Student: How does an antibody grip a loop-rich site where acidic side chains sit among a histidine, an arginine and scattered hydrophobic groups? The target is a ferredoxin family protein from Acidobacteriota: MANPKIPREKVPWFPTVNYDACIHDRECINFCKNNVFDWNEALDVPEVVNPYNCVLGCDACKQICPSEAISFPSREELRAVVRRLSMEHREAGAEDTARP

The starting antibody Fv, numbered sequentially along each chain, is: VH: QVQLTESGPGLVAPSQSLSITCTVSGFSLTKYLVHWVRQPPGKGLEWLVVIRRGGKADYNSALKSRLSISKDNSKSQVFLKMNSLQTDDTAMYYCARKSSLDYWGQGTTLTVSS VL: DIELTQSPATLSVTPGDSVSLSCRASQSVRRSLHWYQQKSHESPRLLIKYASELASGIPSRFSGSGSGTDFTLSINSVETEDFGMYFCQQHFGYRTTFGGGTKLEIK

A model of the two together, with the target as the first chain:
Amino acid sequence: MANPKIPREKVPWFPTVNYDACIHDRECINFCKNNVFDWNEALDVPEVVNPYNCVLGCDACKQICPSEAISFPSREELRAVVRRLSMEHREAGAEDTARP
Amino acid sequence: QVQLTESGPGLVAPSQSLSITCTVSGFSLTKYLVHWVRQPPGKGLEWLVVIRRGGKADYNSALKSRLSISKDNSKSQVFLKMNSLQTDDTAMYYCARKSSLDYWGQGTTLTVSS
Amino acid sequence: DIELTQSPATLSVTPGDSVSLSCRASQSVRRSLHWYQQKSHESPRLLIKYASELASGIPSRFSGSGSGTDFTLSINSVETEDFGMYFCQQHFGYRTTFGGGTKLEIK
């Protein structure tokens, strides 16, 4: 999971909010120390504004949400994506050293 | 400009049903929760029901068997029905929006009397 | 359901006094506690949201504090327009509840 050469923004690990299930308690915003969420005052809901601030594999905001409104991809999906991107990164590095 | 306006029958006999309407403007019912809250004369506020943006409802547990709520997003209207009215259902009935109830209607009075 | 207990039931004061109103929840509502003012013959007005955030247009003499189960609404230097009923409301879940209210009246 921790290949330091894979850009964080290529790994789609971040929360998704079900706005119909949300109870508007702001606990996700208050809990997350990585500023993944911001509050939309007009709609009275959390928005995922910094998805790539979410720590890979972290789903703690899902645990704290009392209405279970937050979901993440599975950890199996995360491992598969990281494995695939790690292989693509090695192939790209090989191409950079090849003569055209 | 956000506005909510309640309308209802005013006077209803015991055992009948209440139907009241909240008409909203300045916001969309597809994006905001709407609550009904009542206040008997000289008494406190009693929450009745919320209808969510997607149309699901959550009811005051003590009144759930007598209440139903629905809405028409295109007409900007929320409808409350209460069955088996008794004299102690006499109250001012308000609609209000959001979880923090930032805007309230002026209320509509219901009197339940024979 | 979560019960909210407000105390005192009635609070008699002179304009200029500072007062505190209590709201206690039967279980934690975290910060999902709001305060309302209701004057005679008027609809309730939101004063404080999420325990301590002043609602739009509300004078700074009002403030809120607390989390979990114990909450306080404070009015610094009560003005004549402040007399009326005060209610707390929790929304920790879809089924919200109100406290029984505190009447703030002139002494």
């Amino acid at each position: 999971m921790a290949n330091p050469k894979i850009p964080r923004e290529k790994v789609p690990w971040f929360p998704t909010v079900n706005y119909d299930a949300c109870i508007h308690d702001r606990e996700c915003i208050n809990f997350c120390k990585n500023n993944v969420f911001d509050w939309n005052e007009a709609l009275d809901v959390p928005e995922v504004v910094n998805p790539y601030n979410c720590v890979l594999g972290c789903d703690a905001c899902k645990q704290i949400c009392p209405s279970e409104a937050i979901s993440f991809p599975s950890r199996e999906e995360l491992r598969a994506v990281v494995r695939r991107l790690s292989m693509e990164h090695r192939e790209a590095g090989a191409e950079d050293t090849a003569r055209p | 400009q956000v506005q909510l306006t309640e309308s209802g029958p005013g006077l209803v006999a015991p055992s009948q049903s209440l139907s009241i309407t909240c008409t909203v403007s300045g916001f969309s019912l597809t994006k905001y929760l709407v609550h009904w809250v009542r206040q008997p004369p000289g008494k406190g506020l009693e929450w009745l029901v919320v209808i969510r943006r997607g149309g699901k409802a959550d009811y005051n547990s003590a009144l759930k068997s007598r209440l139903s709520i629905s809405k028409d997003n295109s007409k900007s209207q929320v409808f409350l029905k209460m069955n088996s009215l008794q004299t102690d259902d006499t109250a001012m009935y308000y609609c209000a929006r959001k979880s923090s109830l930032d805007y309230w209607g002026q209320g509509t009075t219901l009197t339940v009397s024979s | 359901d979560i019960e909210l207990t407000q105390s005192p039931a009635t609070l008699s004061v002179t304009p200029g006094d500072s007062v505190s109103l209590s709201c206690r929840a039967s279980q934690s509502v975290r910060r999902s506690l709001h305060w309302y003012q209701q004057k005679s013959h008027e609809s309730p007005r939101l004063l404080i949201k999420y325990a301590s955030e002043l609602a739009s247009g509300i004078p700074s003499r009002f403030s809120g504090s607390g989390s979990g189960t114990d909450f306080t609404l404070s009015i610094n230097s009560v003005e004549t327009e402040d007399f009326g009923m005060y209610f707390c409301q929790q929304h920790f879940g879809y089924r919200t509840t109100f406290g029984g209210g505190t009447k703030l009246e002139i002494k």

Tutor: It has to accommodate charges, polar backbone and nonpolar surface together. Every structure and binding effect here comes from computation, not experiment.

Student: With the starting design as the reference, does heavy K98R reduce predicted affinity?

Tutor: Yes, it does. In CDR-H3, K98 hydrogen-bonds to the target's E41 backbone and lies against D44. The arginine candidate has no reliable pose, so positive charge alone seems insufficient.

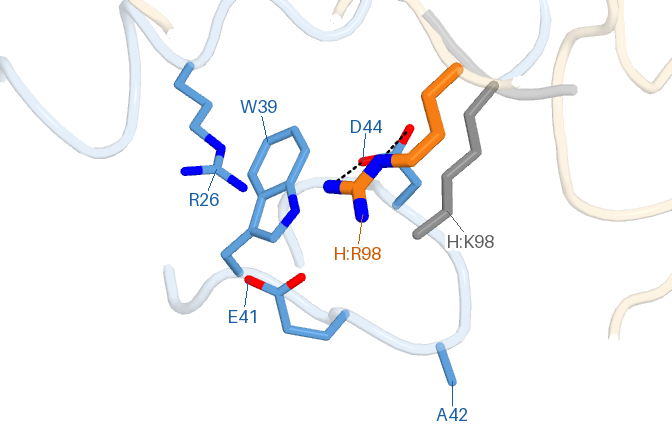
Heavy K98R near target E41 and D44, with the old side chain gray, the new orange and target residues blue. Dashes in these pictures mark polar contacts in a single prediction; a bond that most other predictions lack is treated as absent in the text.

Student: Heavy S99G: keep or toss?

Tutor: Toss; predicted binding worsens sharply. Serine rests against target H24, and with glycine no trustworthy pose emerges. Losing that contact or loosening the loop could be responsible.

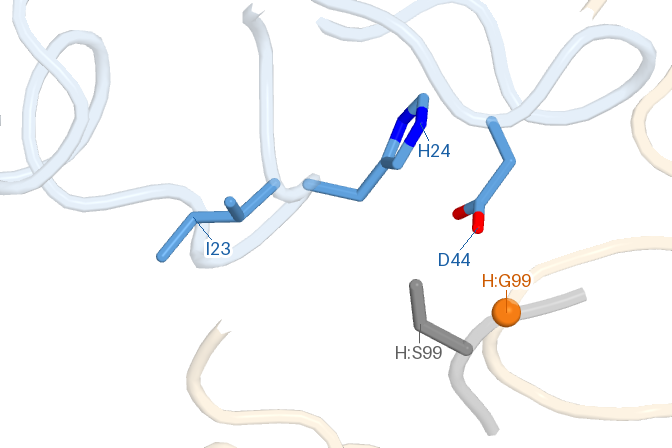
Heavy S99G beside target I23, H24 and D44.

Student: If we introduce heavy R53L, should we expect improvement?

Tutor: No, expect a steep decline. This CDR-H2 arginine only grazes the target around Y19 and D20, yet the leucine candidate's pose is uncertain. Such faint contacts don't explain the drop.

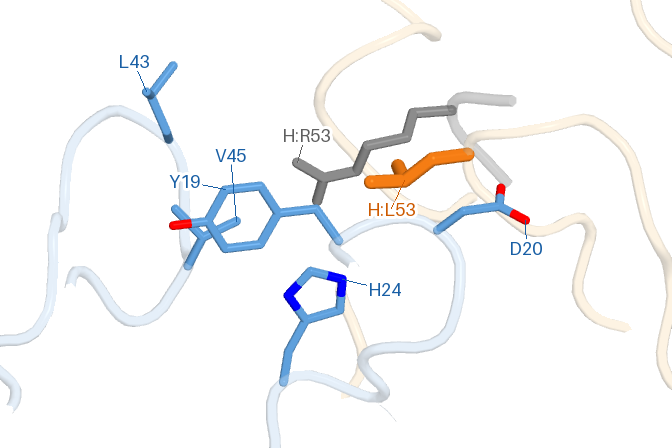
Heavy R53L near target Y19, D20 and L43.

Student: Does heavy L33W reduce affinity?

Tutor: No, it is predicted to raise it. Leucine in CDR-H1 touches target H24, while the broader tryptophan also covers C22, probably filling the space better. Light H91 stops resting on H24, but heavy S99 gains a hydrogen bond to it, and heavy K98 and S100 form polar contacts with target D44. This becomes the reference.

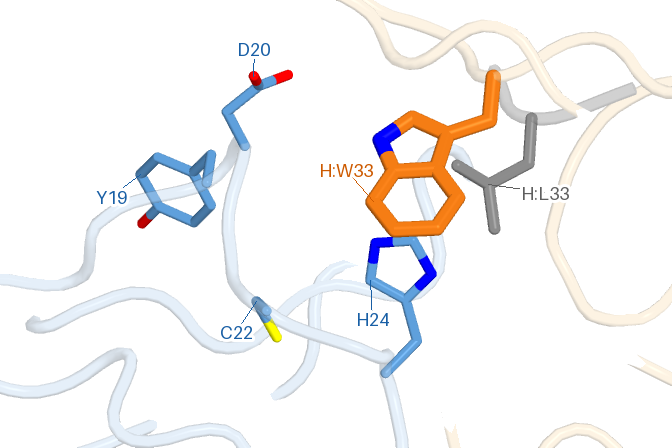
Heavy L33W beside target C22 and H24.

Student: Keep or toss heavy G54S/S100K?

Tutor: Keep; modelled binding improves, making this the reference. S54 retains glycine's backbone hydrogen bond to target D20 and adds one from its hydroxyl. K100 replaces a hydrogen bond to target D44 with a salt bridge. Both suit carboxylates, though neither substitution can take sole credit.

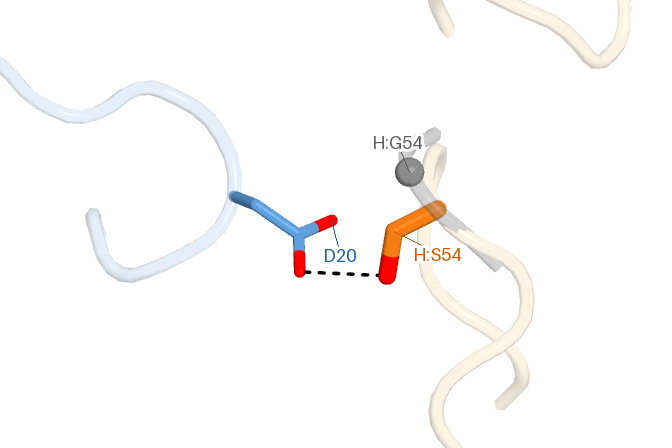
Heavy G54S beside target D20.

Student: Should we expect light H91Q to help?

Tutor: No, expect no meaningful change, so the reference stands. Histidine in CDR-L3 hydrogen-bonds to the backbone of target I23 and H24. Glutamine keeps only the I23 bond, which apparently suffices.

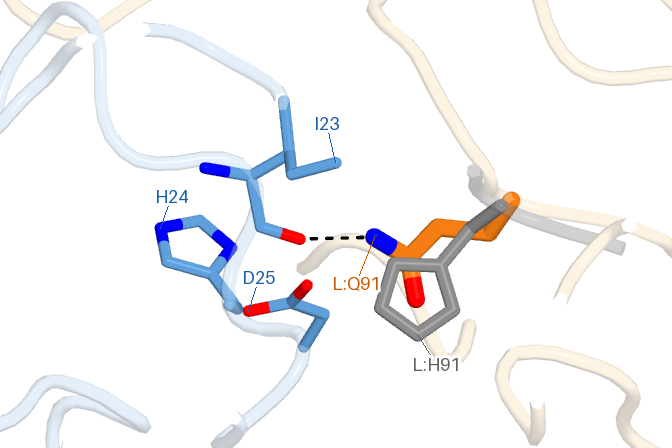
Light H91Q near target I23, H24 and D25.

Student: Does light R30G reduce affinity?

Tutor: Yes, in the prediction. This CDR-L1 arginine lies along target E27 and hydrogen-bonds to the I64 backbone. Glycine hardly reaches E27, and losing that packing may be the cost.

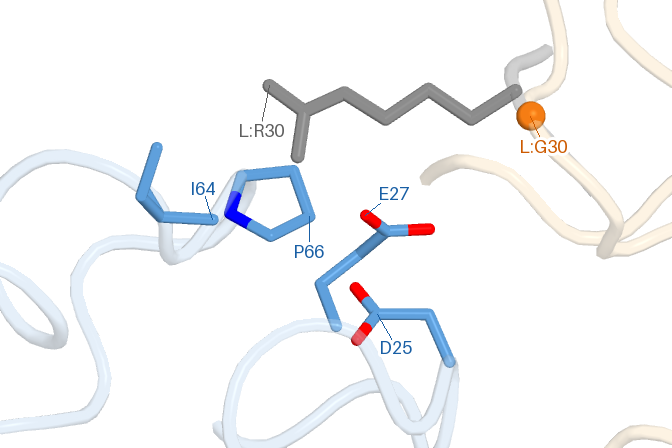
Light R30G near target E27 and I64.

Student: Heavy W33L/K98E: keep or toss?

Tutor: Toss; computed binding is much worse, with no dependable pose. The candidate gives up tryptophan's cover of target C22, I23 and H24, and puts a negative charge where lysine meets E41, A42 and D44. Repulsion is plausible, but both substitutions may contribute.

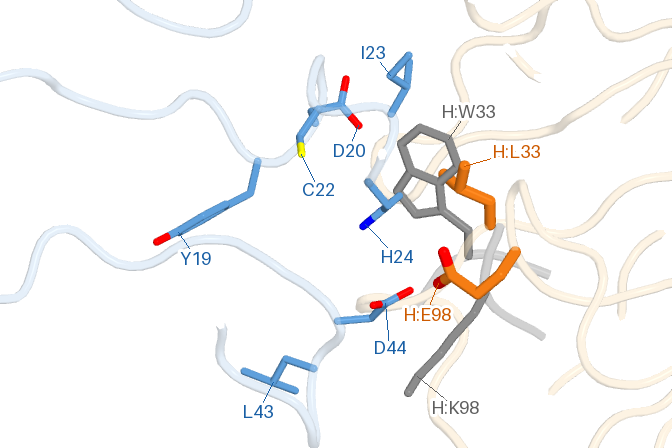
Heavy W33L/K98E with target C22, H24 and D44.

Student: Would light R30S/Y50F be expected to improve things?

Tutor: No, expect a decline. Serine hydrogen-bonds to target E27 but loses arginine's packing there and its I64 bond. In CDR-L2, phenylalanine still lies on target D25 and R26, without tyrosine's bond to the H24 backbone. This pair can't separate the two effects.

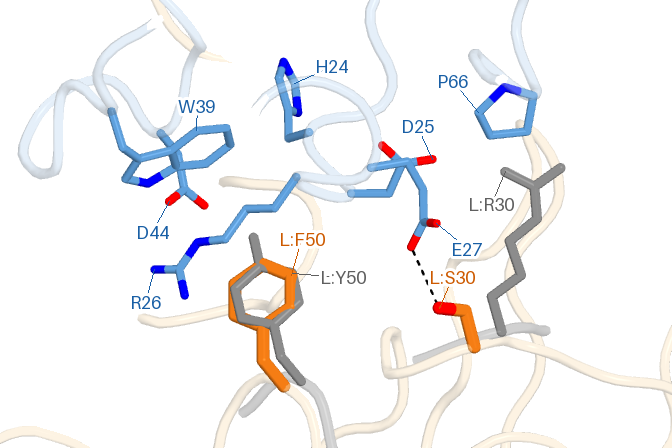
Light R30S/Y50F near target H24, D25, R26 and E27.

Student: Does light Y50L reduce affinity?

Tutor: No, predicted affinity holds level, and the reference stays. Leucine keeps the D25 and R26 contacts. The H24 backbone loses its bonds to light Y50 and H91 but gains one from heavy K100. Neither ring nor hydroxyl seems essential, casting suspicion on R30S in the previous pair.

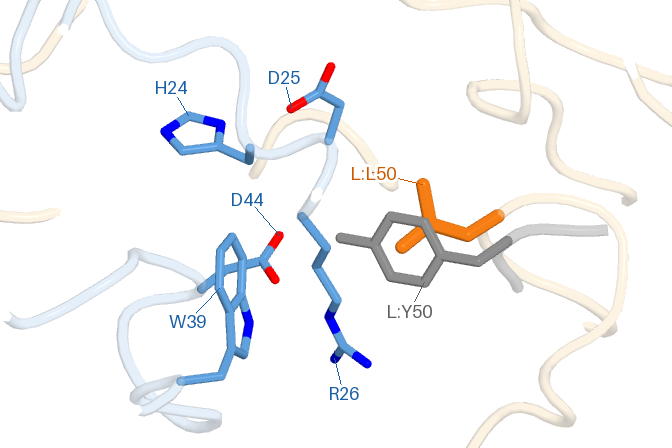
Light Y50L beside target H24, D25 and R26.

Student: Heavy R52H: keep or toss?

Tutor: Toss; predicted binding falls heavily. Histidine still touches target D20 but lacks arginine's hydrogen bond to its backbone. Heavy R53 and S54 also lose backbone bonds to D20, and heavy W33 leaves target C22. Arginine's reach may hold this whole loop in position.

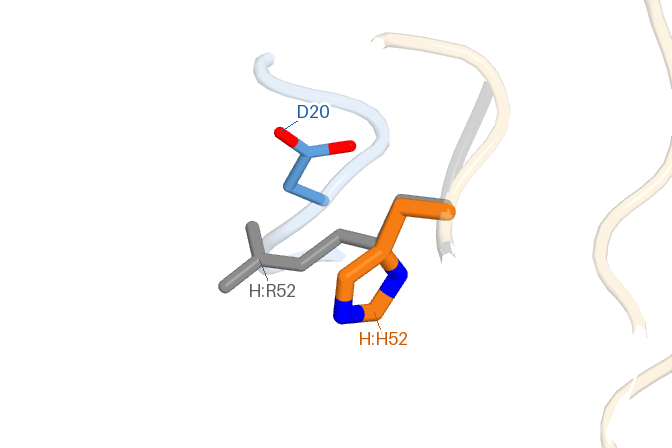
Heavy R52H at target D20, with the old binder laid onto the new pose.

Student: If we introduce heavy Y32L, should we expect improvement?

Tutor: Yes, improvement is expected, and this becomes the reference. Leucine gives up tyrosine's packing and backbone bond at target A42 but keeps the hydrophobic contact with L43. Heavy K98 also loses its A42 bond, while it and K100 gain salt bridges to target E41. The smaller side chain may let those lysines settle better.

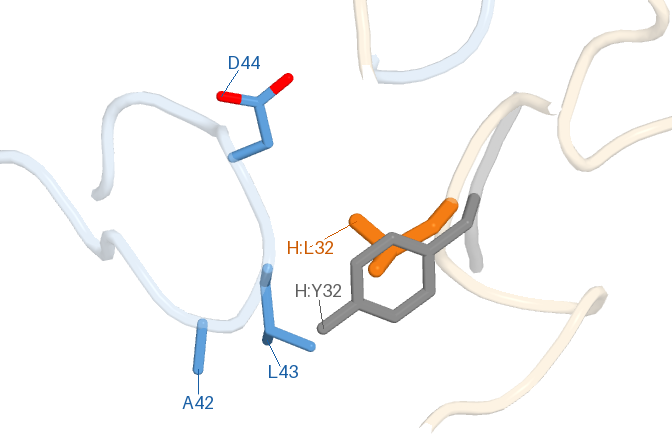
Heavy Y32L beside target A42, L43 and D44.

Student: Does heavy W33Y/S99Y reduce affinity?

Tutor: Yes, the modelled affinity drops. Y33 hydrogen-bonds to the backbone of target Y19, D20 and C22 and still touches H24, but no longer packs against C22. Y99 lies on I23 and H24 without serine's hydrogen bond. Whichever substitution is responsible, extra hydrogen bonds don't guarantee a gain.

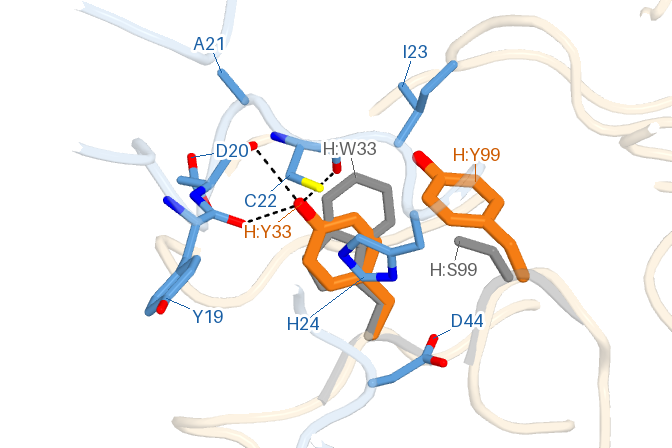
Heavy W33Y/S99Y near target Y19, D20, C22, I23 and H24.

Student: Light R30P: keep or toss?

Tutor: Either; predicted binding is about the same, so the reference stays. Proline loses the I64 bond but packs against target E27, as glycine and serine do not. That suggests packing matters more here than charge.

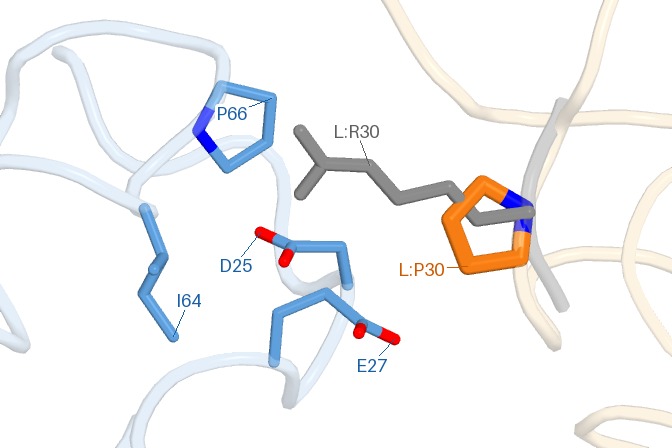
Light R30P near target E27 and I64.

Student: Should we expect a gain from heavy R53S?

Tutor: No, expect little change, and the same reference. Arginine now rests on target Y19, whereas serine just brushes D20, and heavy K56 forms a salt bridge to D20, perhaps compensating. Arginine looks dispensable here, so the earlier decline may reflect leucine itself or the different reference.

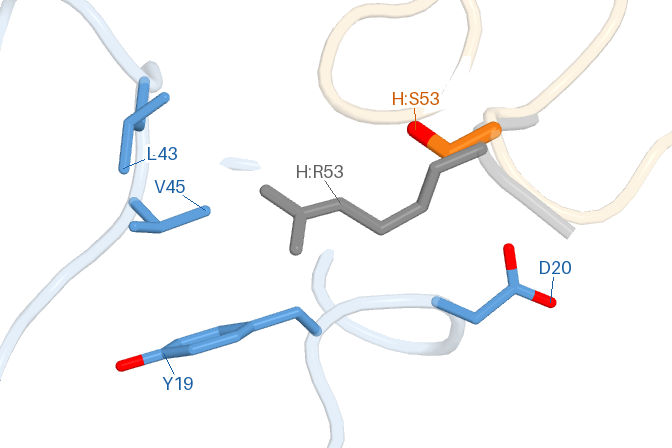
Heavy R53S near target Y19 and D20.

Student: Does heavy K31V with light F92G reduce affinity?

Tutor: No, the prediction stays about level, and neither is carried forward. Valine touches target L43 as lysine does. Glycine gives up phenylalanine's contact with target P66 and barely reaches I23. That ring seems expendable, unless the substitutions offset each other.

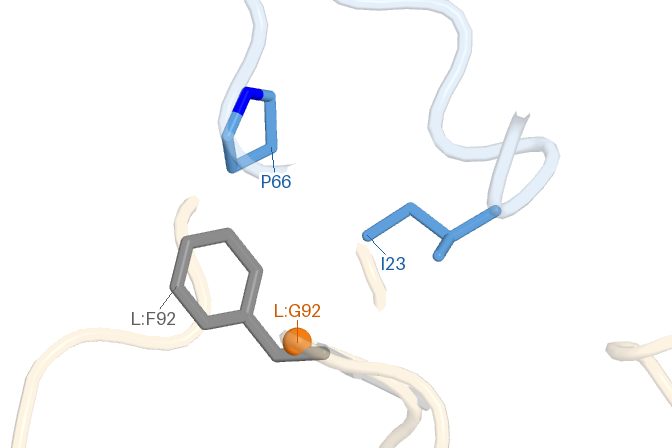
Light F92G near target I23 and P66.

Student: Which design is best overall?

Tutor: The reference carrying heavy Y32L/L33W/G54S/S100K, with the light chain unchanged. Its predicted binding is far better than the start's, and its interface is modelled with confidence: VH: QVQLTESGPGLVAPSQSLSITCTVSGFSLTKLWVHWVRQPPGKGLEWLVVIRRSGKADYNSALKSRLSISKDNSKSQVFLKMNSLQTDDTAMYYCARKSKLDYWGQGTTLTVSS VL: DIELTQSPATLSVTPGDSVSLSCRASQSVRRSLHWYQQKSHESPRLLIKYASELASGIPSRFSGSGSGTDFTLSINSVETEDFGMYFCQQHFGYRTTFGGGTKLEIK

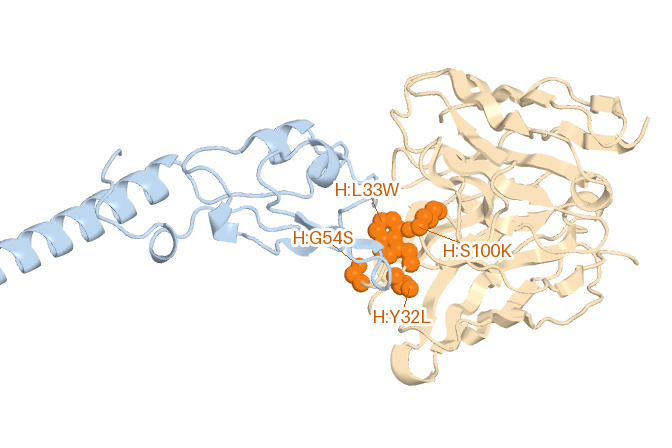
The final complex, target pale blue and binder pale orange, with side chains that differ from the start as orange spheres.

Student: So what does this target want from a binder?

Tutor: The predictions favor heavy-chain contacts in three areas. Target D20 suits a long hydrogen-bond donor, arginine, at heavy 52, with serine at 54. Target C22 and H24 suit a broad tryptophan at heavy 33, with a small polar serine at 99. Target E41 and D44 suit lysines at heavy 98 and 100, beside leucine at 32 against L43. The support for S54 and K100 is joint.

The light chain appears more tolerant, accepting leucine at 50 or glutamine at 91, though position 30 seems to need a side chain that packs against target E27.

The predictions argue against light R30G and heavy R52H, R53L, K98R and S99G. They also disfavor the pairs heavy W33L/K98E, heavy W33Y/S99Y and light R30S/Y50F, without settling each substitution's share.